Student: How does a nanobody grip a site where exposed strands mix aromatic and aliphatic side chains with charges of both signs? The target is a Rieske domain-containing protein from Bacteroidota.

Target sequence: MRRTKALLLFTLLLWMVSCVEEAPRFTVPYARVFFRVDLNGLDYDLTPFSYKIYLQGRRAGEATGYGGLLLFRRAEDLLFAYDLCCPHEDDRTVKVSPTSDGKAVCPKCGSVFVTIHGLGSVESGPSTEPLQLYQVRKESNLDAVFLITN

Starting nanobody: QVQLVETGGGLVQPGGSLRLSCTASGFTFSDYVMRWVRQAPGKGLEWLSGIMANGDLTTYADSVKGRFTISRDNAKNTLYLQMNSLQPDDTAVYFCAATTGFGGKSYTGQEGKHYWGQGTQVTVSS

This is the structural model for those sequences.
């Protein structure tokens, strides 16, 4: 048991040093995310290959992260969620703008991020960090309800 | 004046093929996500397929995956749907639709744009 825990910690440490998702996994300052999306209700207009932006919660206890939420609907039951803040600028007022080509562009530094694969990877520009990702979990198949968290 | 005009519908036997076209005018076609949607008699709208503005990515509903192929020619302002292995339950009015890719308002308060064609009838009958 102790050797297994040591191997897991060592493996996690190597991952964190080489290519990490948690430290330094925040590509914008931390802010709480807890937000519900209902594709058959308030979010019926988030159709496949569309974006939707959320700057504040709609229900008690909801939170939309540092710069706001940027959602991309990749397919009928597949959503990706990002922080709207440009990770290069690190200023909650500098928000990326989505495009019809599946990208998001920072209006200040010109960085271009790919939003279609759930990674928010830098395609071009000065940013060395991707868009901040958030978790998306489906709550009910029949209700088309998703919970966005960090 | 925005127009989306579908052509290529008609009567076809089961197992046959049709190619639908949608010609766009009055907006910058290459800036829009394009879609095919159908409405069968007495049924609601069924989303079928979408294609990103530059054509690099496509997606399909399970009901048509493997039989239908969406494509676009941005130089000709035209969207296509190749429909193969047609069956009687593919009988419907087929619409093309265009969108800027925003649901609701952008953070600048600008709403997404959505345009629809008038539709073309496809009938699959033996």
């Amino acid at each position: 048991m102790r050797r297994t825990k040591a191997l897991l910690l060592f493996t996690l440490l190597l991952w964190m040093v080489s290519c990490v998702e948690e430290a330094p996994r925040f590509t914008v300052p931390y802010a709480r995310v807890f937000f519900r999306v209902d594709l058959n209700g308030l979010d019926y207009d988030l159709t496949p290959f569309s974006y939707k932006i959320y700057l504040q919660g709609r229900r008690a206890g909801e939170a939309t992260g540092y710069g706001g939420l940027l959602l991309f609907r990749r397919a009928e039951d597949l959503l990706f969620a990002y922080d709207l803040c440009c990770p290069h600028e690190d200023d909650r007022t500098v928000k990326v703008s989505p495009t019809s080509d599946g990208k998001a562009v920072c209006p200040k530094c010109g960085s271009v991020f790919v939003t279609i694969h759930g990674l928010g990877s830098v395609e071009s520009g000065p940013s060395t960090e991707p868009l901040q990702l958030y978790q998306v979990r489906k709550e009910s198949n029949l209700d088309a309800v998703f919970l966005i968290t960090n | 004046q925005v127009q989306l005009v579908e052509t290529g519908g008609g009567l076809v036997q089961p197992g046959g093929s049709l190619r639908l076209s949608c010609t766009a005018s009055g907006f910058t076609f290459s800036d829009y996500v394009m879609r095919w949607v159908r409405q069968a008699p007495g049924k609601g709208l069924e989303w079928l397929s979408g294609i990103m503005a530059n054509g690099d990515l496509t997606t399909y509903a399970d009901s048509v995956k493997g039989r239908f192929t969406i494509s676009r020619d941005n130089a000709k302002n035209t969207l296509y749907l190749q429909m193969n292995s047609l069956q009687p339950d593919d009988t419907a009015v087929y619409f093309c639709a265009a969108t800027t890719g925003f649901g609701g308002k952008s953070y600048t308060g600008q709403e997404g744009k959505h345009y629809w064609g008038q539709g073309t009838q496809v009938t699959v009958s033996s």

Tutor: It has to cover nonpolar surface while leaving polar groups with partners. Every structure and effect here is a prediction, with no binding measurement behind it. Numbering runs sequentially along each chain, not by an antibody scheme.

Student: With the starting nanobody as the reference, what do Arg35Phe and Ser106Arg do?

Tutor: The mutant comes out behind in the prediction. Arg35 in CDR1 hydrogen-bonds to target Thr47 and Ser50, which a phenyl ring cannot do. That loss is the likely cause, since binder position 106 makes no lasting contact either way.

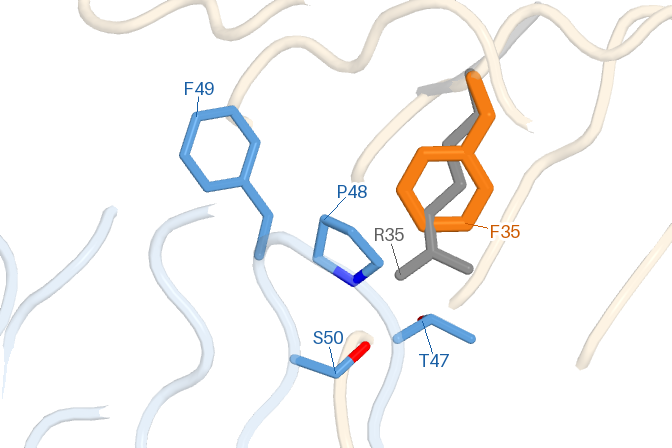
Arg35Phe near target Thr47 and Ser50, with the old side chain gray, the new one orange and target residues blue. Here and below, any dashes link polar atoms that lie close in one sampled model; the text goes by what most predictions agree on, which may be fewer bonds.

Student: And Tyr32Gln with Phe102Tyr?

Tutor: They are predicted to be neutral, so the reference stands. Binder residue 32 still only grazes target Ser100. The CDR3 ring at 102 moves from target Pro98 to Tyr51, and two backbone hydrogen bonds to Tyr51 disappear without evident net cost.

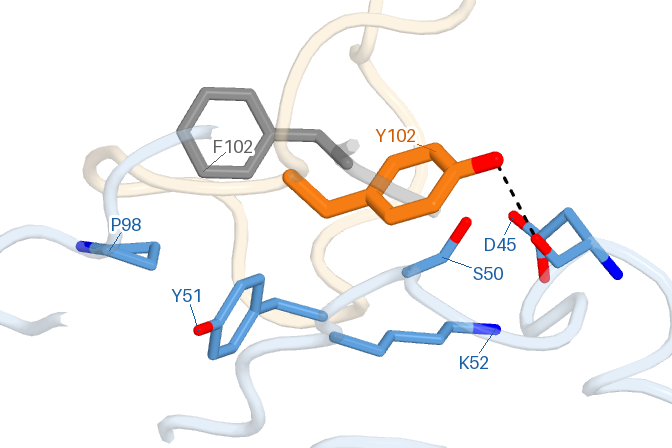
Phe102Tyr near target Tyr51 and Pro98.

Student: What about Val33Tyr and Ala53Leu?

Tutor: This pair is predicted to be strongly deleterious, with no reliable binding pose. Both original side chains rest against target Ser100, and Ala53 also bonds to its backbone. Larger groups probably crowd this close approach, though either could be responsible.

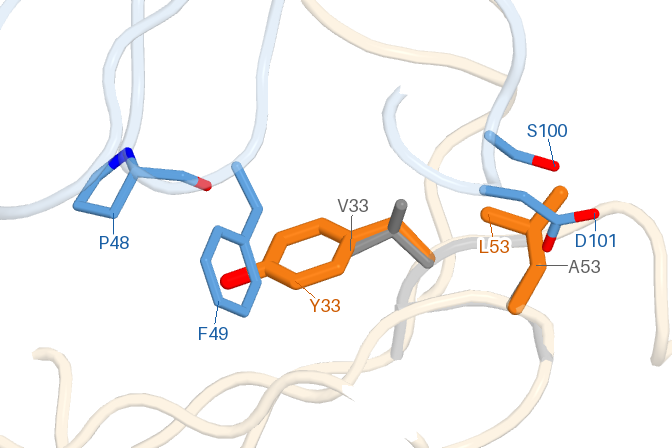
Val33Tyr and Ala53Leu laid onto the reference pose, near target Ser100 and Asp101.

Student: How do Thr58Ile and Phe102Trp fare?

Tutor: They are predicted to be harmful. Position 58 in CDR2 stays peripheral, while the ring at 102 trades target Pro98 for Tyr51. Tyrosine made that trade in a neutral mutant, so it hardly explains the decline.

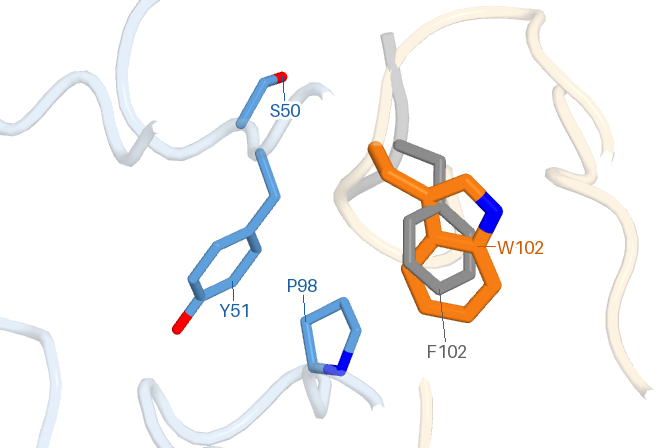
Phe102Trp near target Tyr51 and Pro98.

Student: Suppose we combine Gly50Tyr and Gly104Arg?

Tutor: That mutant falls far behind in the prediction and cannot be placed with confidence. Binder Gly50 lies just within reach of target Phe49, and Gly104 bonds through its backbone to target Asp45. Either site might lack room for the new side chain.

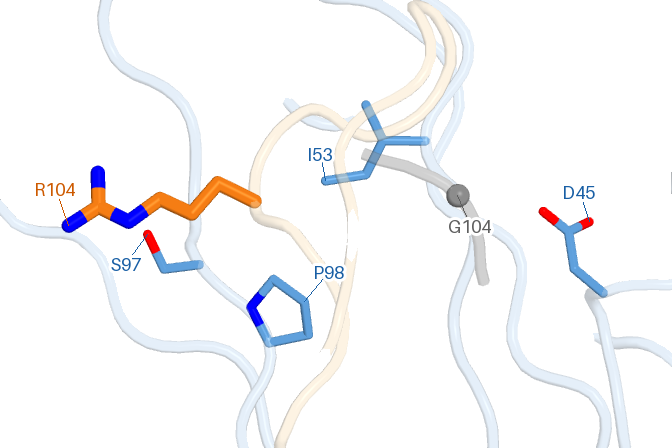
Gly104Arg laid onto the reference pose, near target Asp45 and Ile53.

Student: What of Leu57Glu with Gly104Lys?

Tutor: These are predicted to be beneficial, and the mutant becomes the reference. Glu57 in CDR2 keeps leucine's contacts with target Phe49 and Ile116 and adds a salt bridge to Arg74. Binder Lys104 retains the backbone bond to target Asp45, while binder Met52 and Thr59 gain contacts. Charge pairing plausibly helps, but neither replacement is tested alone.

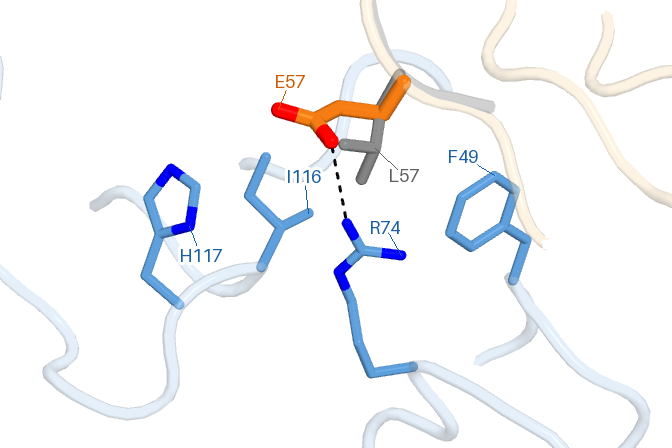
Leu57Glu near target Phe49, Arg74 and Ile116.

Student: And Gly50Tyr paired with Thr100Glu?

Tutor: The pair is predicted to be very harmful, and no dependable pose emerges. Thr100 in CDR3 has a backbone hydrogen bond to target Ser100 at stake. Still, both mutants carrying Tyr50 lose their pose, which suggests crowding beside target Phe49.

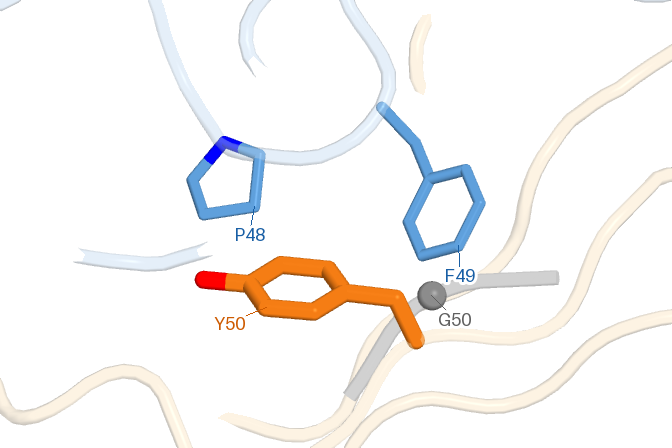
Gly50Tyr near target Pro48 and Phe49.

Student: What happens with Thr100Asp and Gly103Val?

Tutor: This mutant comes out ahead in the prediction and is the new reference. Binder Asp100 has no stable contact, but Val103 lies against target Tyr51, Ile53 and Pro98, a nonpolar patch suited to valine. Binder Phe102 takes over glycine's backbone bond to Tyr51.

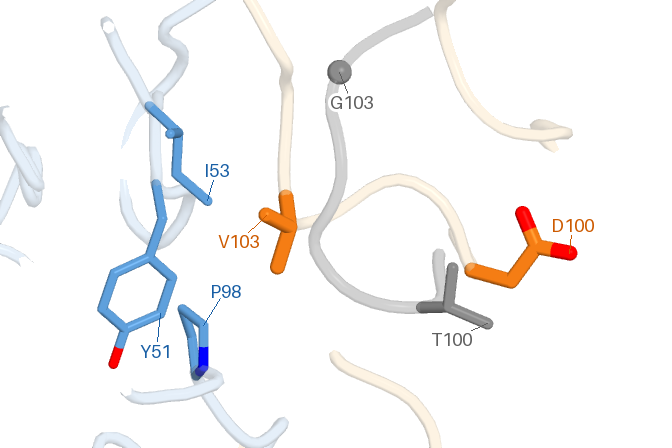
Gly103Val and Thr100Asp near target Tyr51, Ile53 and Pro98, with the old binder laid onto the new pose.

Student: What if Val103Gly reverses one of those, alongside Thr99Ser?

Tutor: That is predicted to be harmless, and the reference keeps Val103. Binder position 99 stays out of contact, while Gly103 regains its backbone bond to target Tyr51. The bond may offset the lost packing, so valine alone cannot be credited with the earlier gain.

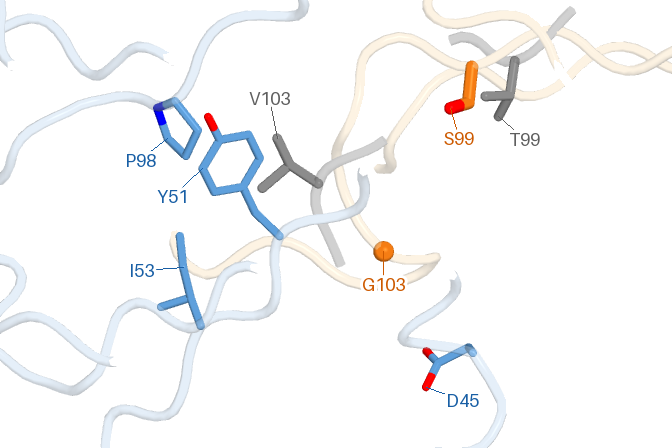
Val103Gly and Thr99Ser, with target Tyr51, Ile53 and Pro98.

Student: How about Asn54Tyr and Phe102Asp?

Tutor: The prediction puts them far behind. Binder residue 54 still touches target Asp101, but Asp102 gives up phenylalanine's packing against target Tyr51, Pro98, Thr99 and Ser100, plus the backbone bond. A short, charged group probably suits that partly nonpolar surface poorly.

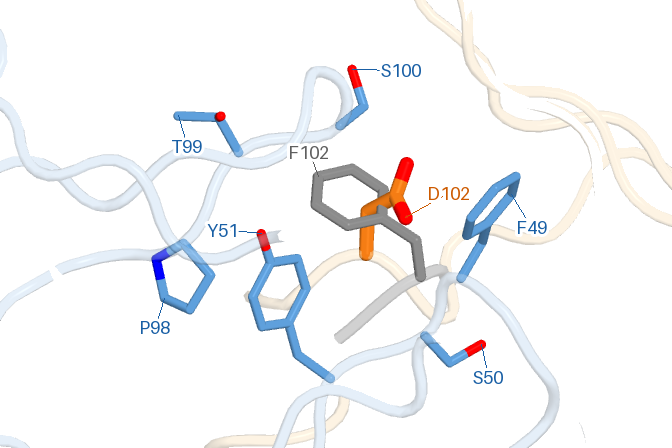
Phe102Asp near target Tyr51, Pro98 and Thr99.

Student: And Glu57Gln with Thr59Met?

Tutor: Together they are predicted to be deleterious. Uncharged Gln57 loses the salt bridge to target Arg74, and Met59 loses threonine's hydrogen bond to that residue's backbone. Methionine's added contact with target Pro48 apparently fails to compensate.

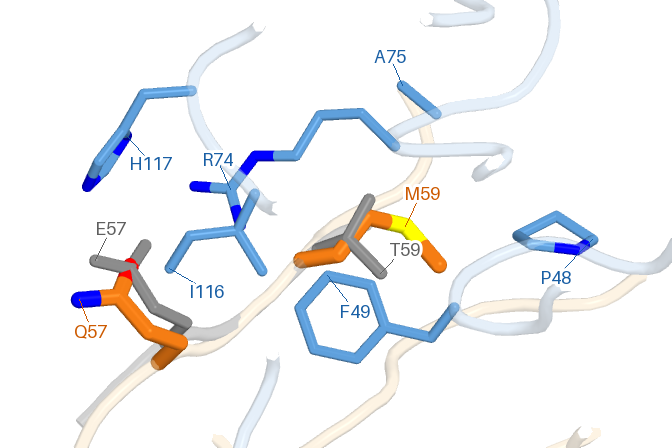
Thr59Met and Glu57Gln near target Pro48, Phe49 and Arg74.

Student: What do Met52Arg and Thr58Tyr do?

Tutor: They are predicted to be severely harmful, leaving no trustworthy pose. Met52 in CDR2 nestles among target Phe49, Phe72, Asp101 and Gly102, where burying a charge may be costly. Replacing Thr58 could also disturb its backbone bond to target Arg74.

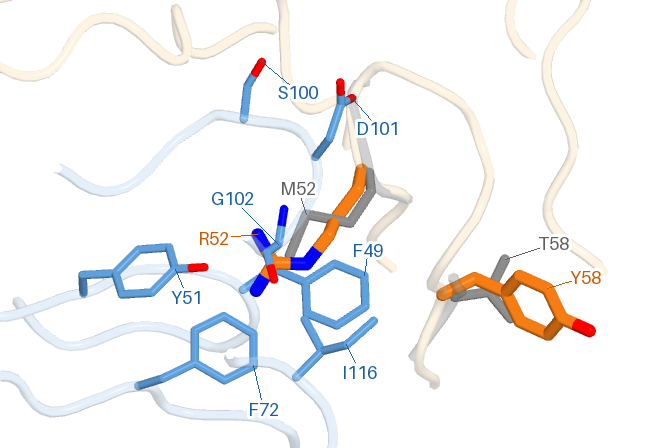
Met52Arg and Thr58Tyr laid onto the reference pose, near target Phe49, Phe72 and Asp101.

Student: Then Met52Asn with Val103Met?

Tutor: This mutant lands far behind in the prediction, its placement uncertain. Short, polar asparagine probably cannot reproduce methionine's packing, and a longer chain at 103 may fit poorly against target Tyr51 and Ile53. Their effects cannot be separated.

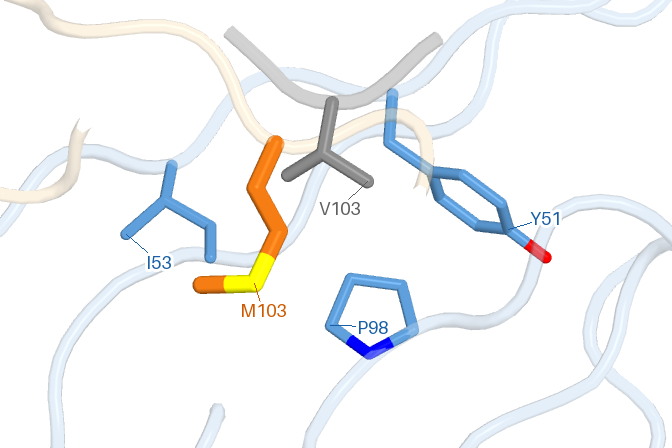
Val103Met near target Tyr51, Ile53 and Pro98.

Student: What about Thr58Asp and Val103Tyr?

Tutor: They are predicted to be deleterious. Tyr103 covers the same patch as valine, but neighboring Phe102 loses its hold on target Tyr51 and Pro98, perhaps displaced by the new ring. Asp58 also drops the backbone bond to target Arg74.

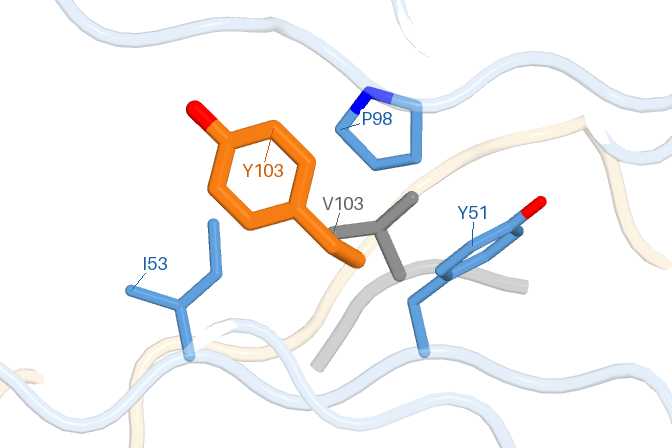
Val103Tyr near target Tyr51, Ile53 and Pro98.

Student: And Phe102Leu with Lys104Gly?

Tutor: These replacements are predicted to be helpful, and both enter the reference. Leu102 sits against target Tyr51 and Ile53. Gly104 sheds most of lysine's contacts, and a few others vanish elsewhere, but binder Gly101 bonds to the Tyr51 backbone and Val103 reaches target Asp45 and Leu46. The smaller residues may let CDR3 settle more comfortably along the strand.

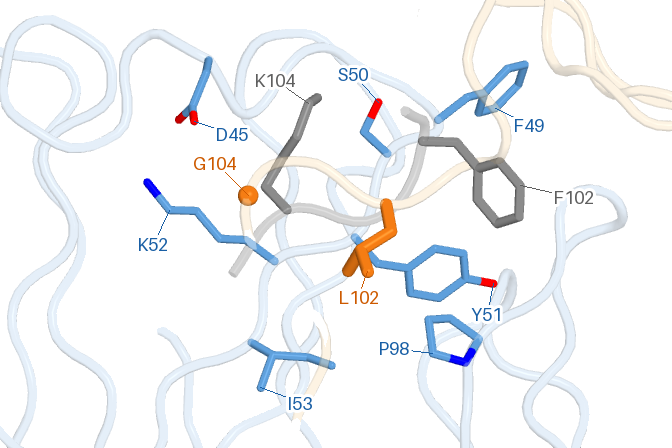
Phe102Leu and Lys104Gly near target Asp45, Tyr51 and Ile53.

Student: How do Leu102Trp and Val103Ile compare?

Tutor: They come out behind in the prediction. Trp102 exchanges target Tyr51 for Pro98, while Ile103 keeps valine's contacts and adds packing with target Ser50 and Tyr51. The contacts offer no clear explanation, although both mutants with Trp102 trail their references.

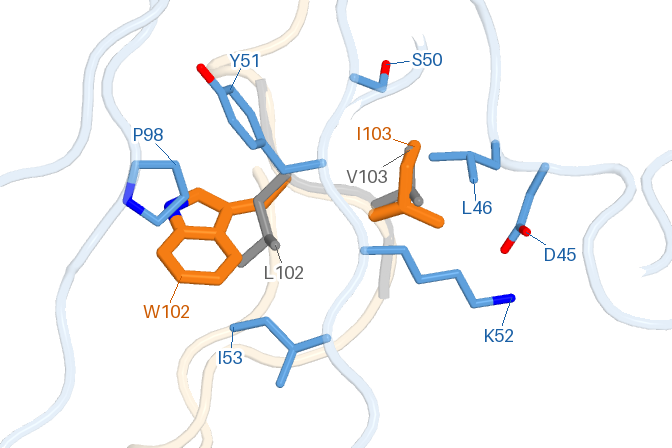
Val103Ile and Leu102Trp near target Tyr51, Ile53 and Pro98.

Student: What of Met52Arg with Asp100Asn?

Tutor: The combination is predicted to be highly deleterious. Arg52 bonds to the backbone of target Asp101, and Asn100 to that of target Ser100, yet binder Val33 and Ala53 lose their grip on Ser100. Arginine may be prying this region apart.

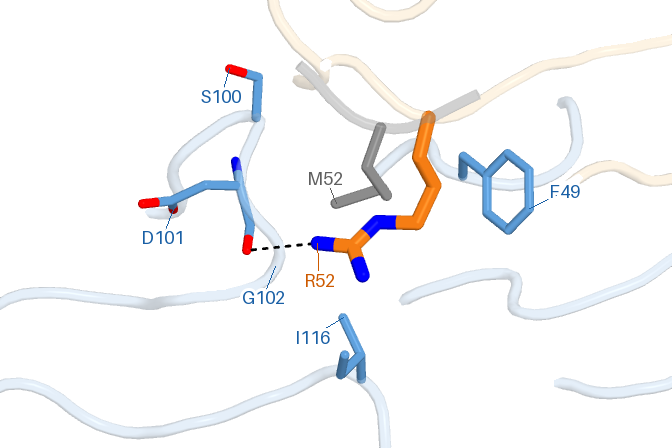
Met52Arg near target Phe49, Ser100 and Asp101.

Student: And Gly50Leu with Leu102Val?

Tutor: The mutant comes out far behind in the prediction. The binder shifts: Val102 now reaches target Phe49 and Phe72, while binder Asp31 and Val33 let go of target Ser100. Leu50 gains almost no contact, and its bulk may force the move.

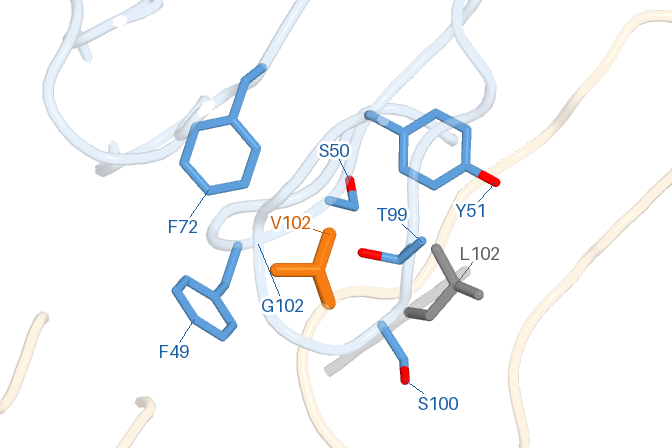
Leu102Val near target Phe49, Tyr51 and Phe72, with the old binder laid onto the new pose.

Student: Which design ranks highest overall?

Tutor: The one carrying Leu57Glu, Thr100Asp, Phe102Leu and Gly103Val, with glycine restored at 104. It comes out far ahead of the start in the prediction, with a confidently modelled interface.

Its sequence: QVQLVETGGGLVQPGGSLRLSCTASGFTFSDYVMRWVRQAPGKGLEWLSGIMANGDETTYADSVKGRFTISRDNAKNTLYLQMNSLQPDDTAVYFCAATDGLVGKSYTGQEGKHYWGQGTQVTVSS

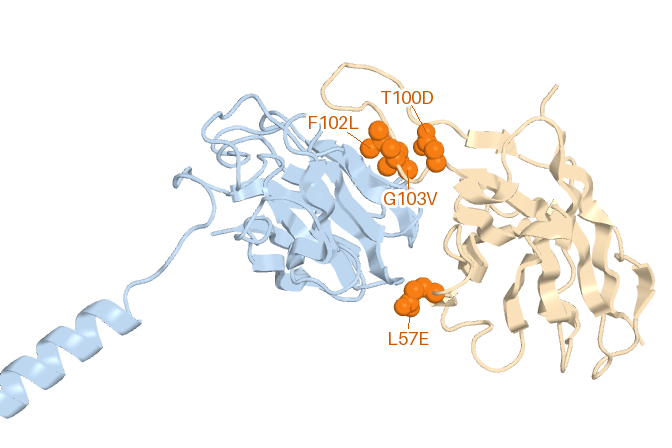
The final complex, with the target pale blue, the binder pale orange and side chains that differ from the start as orange spheres.

Student: So what does this target want from a binder?

Tutor: The replacements come in pairs, so individual preferences are inferences. In CDR2, the predictions favor Met52 against target Phe49, Glu57 paired with target Arg74, and Thr59 alongside. They favor compact Val33 and Ala53 beside target Ser100, and a hydrogen-bond donor, Arg35, facing target Thr47. In CDR3, they favor backbone bonds from Gly101 and Val103 to target Tyr51, with moderate nonpolar side chains at 102 and 103 followed by flexible Gly104.

They disfavor bulk at binder positions 33, 50 and 53, polar or charged replacements for Met52, aspartate or tryptophan at 102, and side chains larger than valine at 103.